# Side-chain swaps in a minibinder against an Acinetobacter DUF2004 protein

The target was a DUF2004 domain-containing protein from Acinetobacter.

Target sequence: MNNTEQMQRLEQKARAAILSAYQRSADENQVRLYAEHHLEELESDYWLKNLGTATPQPLQVLTVLELSPHLDWTLEQDKNYRIDFTLPEEVTQYVLCVELDRDESLVGISMES

Starting minibinder sequence: RPPIRIRSTRRDADRAVVAFDLPGLGPAEQHFEFRPDGDIRTRRDRPRVNGRDAFFTPEERERLAAALR

Backbone model:
């Protein structure tokens, strides 16, 4: 079964959606919430190790997002795709979840645990 | 901080809600989703405290989720 091409396409779309959402100035911006929360909670040594700076900007945090190692691609028909991203080294209970419909269009992005 | 007090739960298919109190905050609700692998995930709608989203420690989050098991 070759789901690899679809998974790569979904990941690419999800990453693009995260960056696009970051640029919006909405008060309830889940992408900015994710970045800002972790800047507040994680130590500067973590950022120095993973980004080469002890004081990254929120946008830089988004550049180190990885697919969650616990991501389970849902196979049920009629369900939207949910692509979970998290930070390296399993330092957080939170994921940034990008939800795409079956046409691969953005439904929403949320900070979940 | 003081322990979360669970008031009730309700469940509909793969969705659930845990109603709870935070001392000093009053009643609130946390929405959850059951994943196909059996994991329980918080939903996007988070309780707010003083205009800010509430963030729980892993222990607090697990207490809320455990009420659904």
């Amino acid at each position: 079964m070759n789901n690899t091409e679809q998974m790569q396409r979904l990941e690419q779309k999800a990453r693009a959606a995260i960056l696009s959402a970051y640029q919006r100035s909405a008060d309830e911006n889940q992408v900015r919430l994710y970045a800002e929360h972790h800047l507040e909670e994680l130590e500067s040594d973590y950022w120095l190790k993973n980004l080469g700076t002890a004081t990254p900007q929120p946008l830089q945090v988004l550049t180190v997002l990885e697919l969650s190692p616990h991501l389970d691609w849902t196979l049920e028909q009629d369900k939207n795709y949910r692509i979970d991203f998290t930070l390296p080294e399993e330092v957080t209970q939170y994921v940034l979840c990008v939800e795409l419909d079956r046409d691969e269009s953005l439904v929403g992005i949320s900070m979940e645990s | 901080r003081p322990p979360i007090r669970i008031r009730s739960t309700r469940r509909d298919a793969d969705r659930a809600v845990v109603a709870f109190d935070l001392p000093g905050l009053g009643p609130a609700e946390q929405h959850f989703e059951f994943r196909p692998d059996g994991d329980i995930r918080t939903r996007r709608d988070r309780p707010r405290v003083n205009g800010r989203d509430a963030f729980f420690t892993p222990e607090e989050r697990e207490r809320l989720a455990a009420a659904l098991r």

All structures and binding outcomes described here were predicted by computer, and none was measured.

Trial 1. Arg41Ala shortened a side chain on the binder's fourth strand that formed salt bridges with target Asp84 and Glu112 and lay against Glu112 and Ser113. Introducing it gave a large decline in predicted binding, so the starting design remained the template, the best design so far. The variant could not be placed reliably on the target, probably because alanine offered nothing to pair with those acidic side chains.

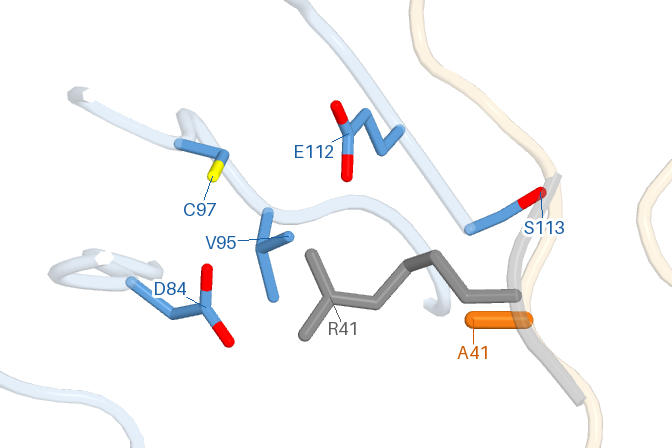
Arg41Ala overlaid on the template pose, with the old side chain in gray, the new one in orange, and target residues including Asp84, Glu112 and Ser113 in blue. Only one of the repeated predictions is pictured each time, with dashes for its possible hydrogen bonds; the description keeps to bonds found in a majority of the models.

Trial 2. Arg44Val changed a binder loop residue that rested against target Ser110. The prediction marked this swap as affinity-reducing, and it was dropped. No dependable binding arrangement emerged. Valine branches close to the backbone and may have restricted the shape the loop could adopt.

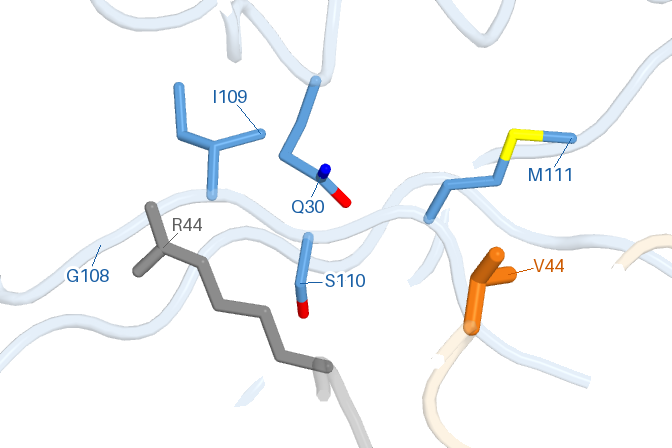
Arg44Val overlaid on the template pose, near target Gln30, Ser110 and Met111.

Trial 3. Ala13Arg put a long, charged side chain at a binder loop position with no consistent target contact. Its effect on predicted binding was about neutral, and the template kept alanine. Arginine found no lasting partner either, which suggested that the position lay outside the interface.

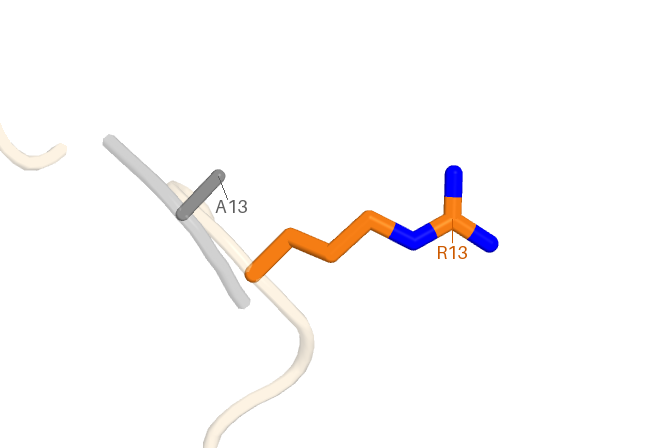
Ala13Arg, with no target residue near enough to show.

Trial 4. Arg41Thr placed a small polar residue where the binder's arginine paired with target Asp84 and Glu112. Against the template, it was predicted to make a much poorer binder, and its position on the target was uncertain. Threonine generally suits strands and can form hydrogen bonds, but these qualities apparently could not replace arginine's charge and reach.

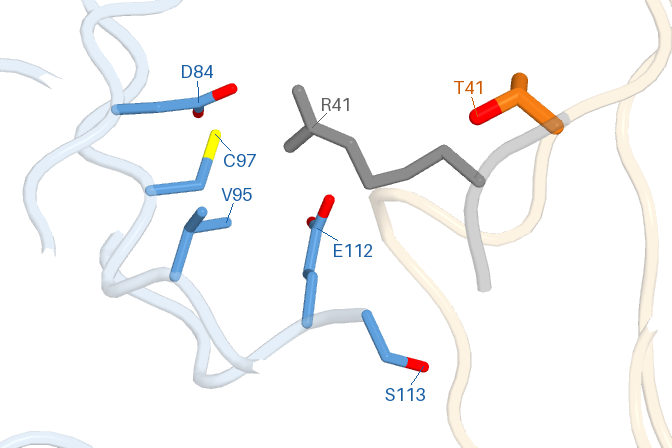
Arg41Thr beside target Asp84, Glu112 and Ser113.

Trial 5. Arg61Asn altered a residue in the binder's first helix that hydrogen-bonded to the backbone of target Ser113. Relative to the template, predicted binding deteriorated sharply, and no trustworthy complex resulted. Asparagine can also donate hydrogen bonds, but it was probably too short to span the gap from the helix.

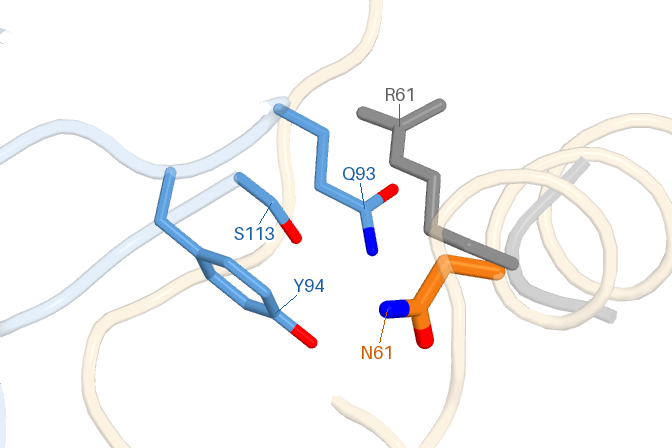
Arg61Asn overlaid on the template pose, near target Gln93, Tyr94 and Ser113.

Trial 6. Phe55Ile replaced an aromatic ring, carried on a binder loop, that nestled among target Leu33, His37, Tyr94 and Met111. The resulting design was predicted to bind far more loosely than the template. Its contacts could not be assigned with confidence. Hydrophobicity alone seemed insufficient for this patch, which may have required the broad, flat surface of the ring.

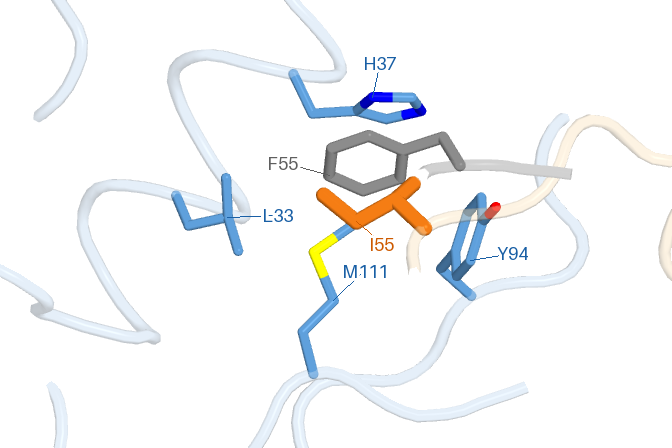
Phe55Ile among target Leu33, His37, Tyr94 and Met111.

Trial 7. Arg41His brought an imidazole ring to the binder position that bridged target Asp84 and Glu112. With it came a steep decline in computed binding and no convincing fit to the target. Histidine is shorter than arginine and mostly uncharged at neutral pH, so, like alanine and threonine, it probably could not sustain the salt bridges.

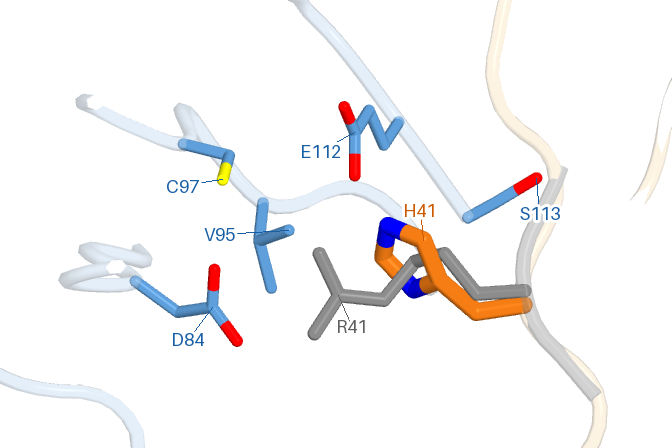
Arg41His overlaid on the template pose, near target Asp84, Glu112 and Ser113.

Trial 8. Thr42Tyr enlarged a residue on the binder's fourth strand that sat against target Ser113 and hydrogen-bonded to it through both backbone and side chain. The swap was scored as strongly affinity-reducing in the prediction, with the binding mode left unresolved. Tyrosine carries its hydroxyl much farther out, and its bulk may also have pushed the two backbones apart.

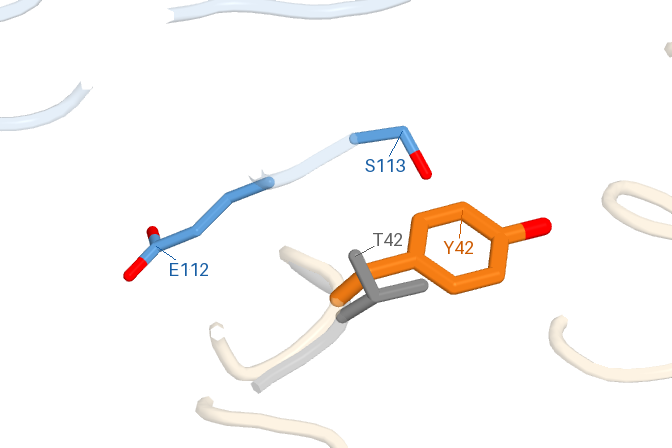
Thr42Tyr overlaid on the template pose, beside target Glu112 and Ser113.

Trial 9. Pro58Asn changed a residue in the binder's first helix that only grazed target Gln93. The effect on predicted binding was negative, and the variant had no well-defined placement. So light a contact hardly explained the loss, although proline's rigidity may have helped to position the preceding loop.

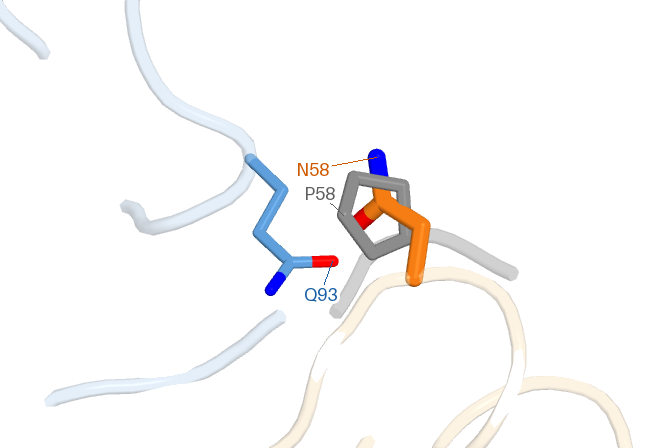
Pro58Asn near target Gln93.

Trial 10. Arg44Gly removed the binder loop side chain that leaned on target Ser110. Compared with the template, the variant was predicted to be a better binder, and it became the new template. The Gly44 backbone hydrogen-bonded to target Gln30. Elsewhere, binder Arg41 lost its close packing with target Glu112 and Ser113, binder Thr42 lost its packing with Ser113, and binder Glu33 came near the like-charged target Glu112. Given the result with valine, the gain probably owed more to glycine's backbone freedom than to the mere removal of arginine.

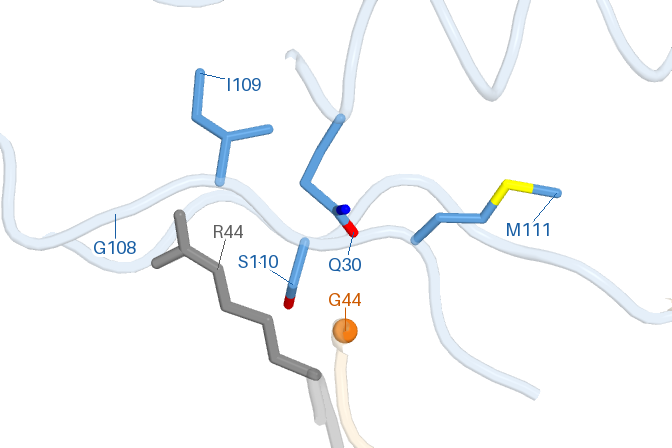
Arg44Gly near target Gln30, Ser110 and Met111.

Trial 11. Phe55Tyr added a hydroxyl to the binder ring that lay among target Leu33, His37, Tyr94 and Met111. Relative to the new template, modelled binding deteriorated greatly, leaving no reliable picture of the interface. An aromatic ring was apparently not enough: the site may have lacked either room or a hydrogen-bond partner for the extra oxygen.

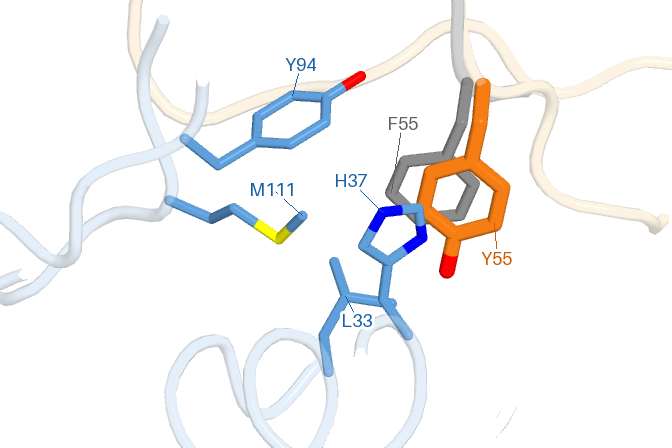
Phe55Tyr among target Leu33, His37, Tyr94 and Met111.

Trial 12. Phe55Glu exchanged the same binder ring, with its largely nonpolar contacts, for an acidic side chain. The result was expected to bind far less tightly than the template, and no credible docking was found. Glutamate likely gave up the ring's packing while bringing a charge that would be costly to bury.

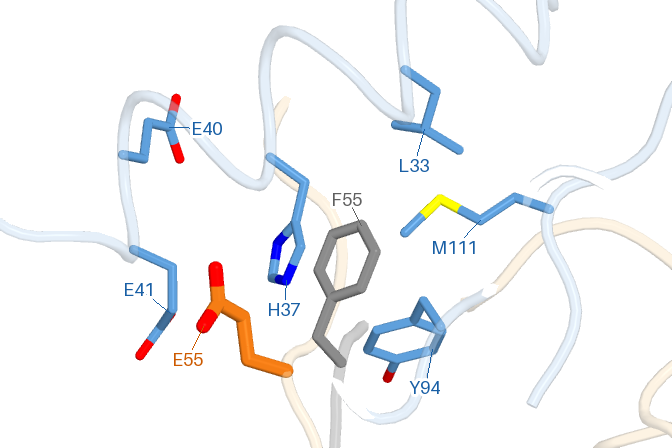
Phe55Glu overlaid on the template pose, near target Leu33, His37, Glu40, Glu41, Tyr94 and Met111.

Trial 13. Phe56Met changed the next binder loop residue, whose backbone hydrogen-bonded to target Gln93 and Tyr94. Making this swap produced a large fall in predicted binding and an uncertain complex. The contacts did not explain this, since methionine has the same backbone groups. The ring may have held the loop in a shape that presented them properly.

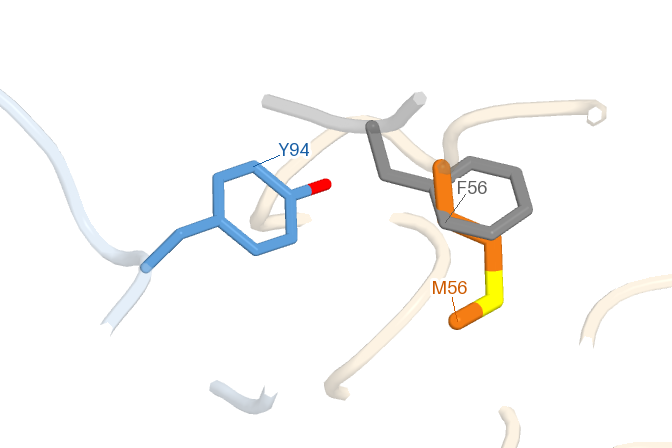
Phe56Met beside target Tyr94.

Trial 14. Phe56Asp put a short, acidic side chain on that same binder residue, whose main chain bonded to target Gln93 and Tyr94. The computed verdict was strongly affinity-reducing, and the variant settled into no clear position. As with methionine, losing the ring may have disturbed the loop, with the new charge a possible further cost.

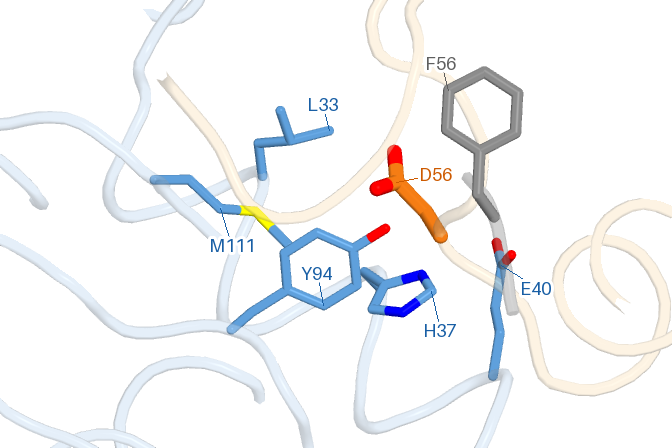
Phe56Asp overlaid on the template pose, near target Leu33, His37, Glu40, Tyr94 and Met111.

Trial 15. Asp53Pro replaced a charged binder loop residue that touched target Leu33. Its effect on predicted binding was positive, and it joined Arg44Gly in the template. Pro53 touched the same leucine, so no new partner accounted for the gain. Its nonpolar ring plausibly suited leucine better than a carboxylate did, and it may have stiffened the loop leading to binder Phe55.

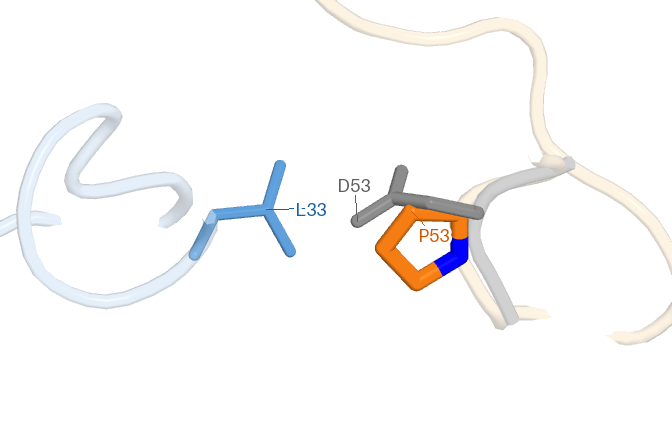
Asp53Pro beside target Leu33.

Trial 16. Arg46Val changed a binder loop residue that, in the current template, lay against target Leu33 and hydrogen-bonded through its backbone to target Glu28. Against that template, it was predicted to make a far better binder, and it was kept. Val46 packed against target Met111, and its backbone bonded to target Gln30. The backbone of binder Gly44 gained a hydrogen bond to target Glu112, while binder Asp45 left the like-charged target Glu28 and settled against Gln30. A compact hydrophobic side chain seemed to reseat the loop, outweighing a new approach of binder Arg41 to the positive target Arg82.

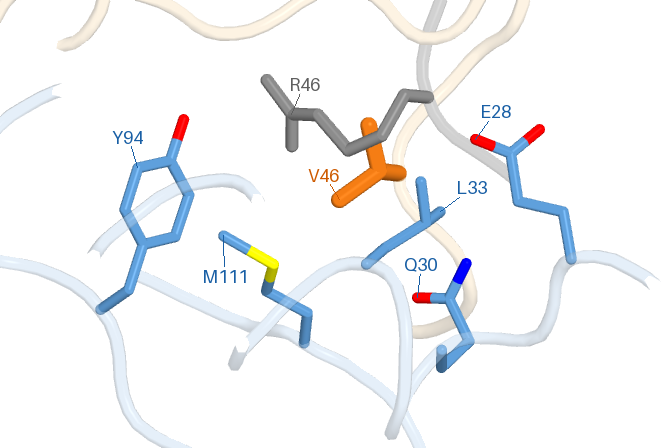
Arg46Val near target Glu28, Gln30, Leu33 and Met111.

The best design overall was Arg44Gly + Arg46Val + Asp53Pro. It was predicted to bind far better than the starting design, with a confidently modelled interface.

Final sequence: RPPIRIRSTRRDADRAVVAFDLPGLGPAEQHFEFRPDGDIRTRGDVPRVNGRPAFFTPEERERLAAALR

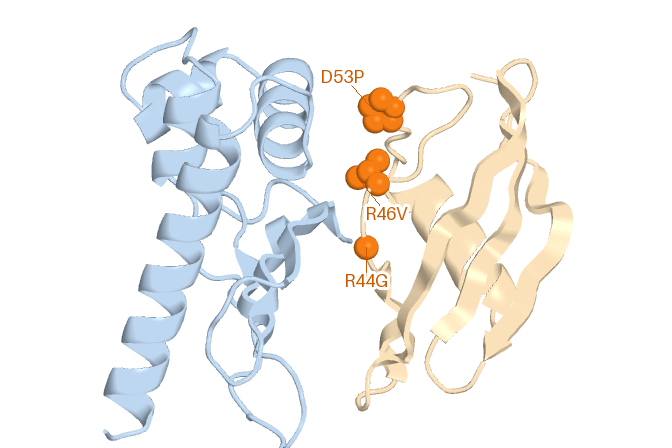
The whole final complex, with the target in pale blue, the binder in pale orange, and the side chains that differ from the start as orange spheres.

On the polar side of the interface, the predictions favored a long, positive arginine at binder position 41 to meet target Asp84 and Glu112. They also favored the small, hydroxyl-bearing Thr42 and the far-reaching Arg61, each hydrogen-bonded to the backbone of target Ser113. In the final model, binder Glu33, Arg43 and Arg48 formed salt bridges with target Arg82, Glu99 and Glu28 respectively, though no trial tested their importance.

For the target patch of Leu33, His37, Tyr94 and Met111, the predictions favored phenylalanine at binder position 55, with compact nonpolar residues nearby: valine at 46 and proline at 53. Backbone shape appeared to matter too, with glycine preferred at binder position 44, phenylalanine at 56 and proline at 58. The binder changes to avoid, by these predictions, were shorter, neutral residues at 41 or 61, a bulky ring at 42, valine at 44, asparagine at 58, and replacement of either Phe55 or Phe56, even by another hydrophobic residue.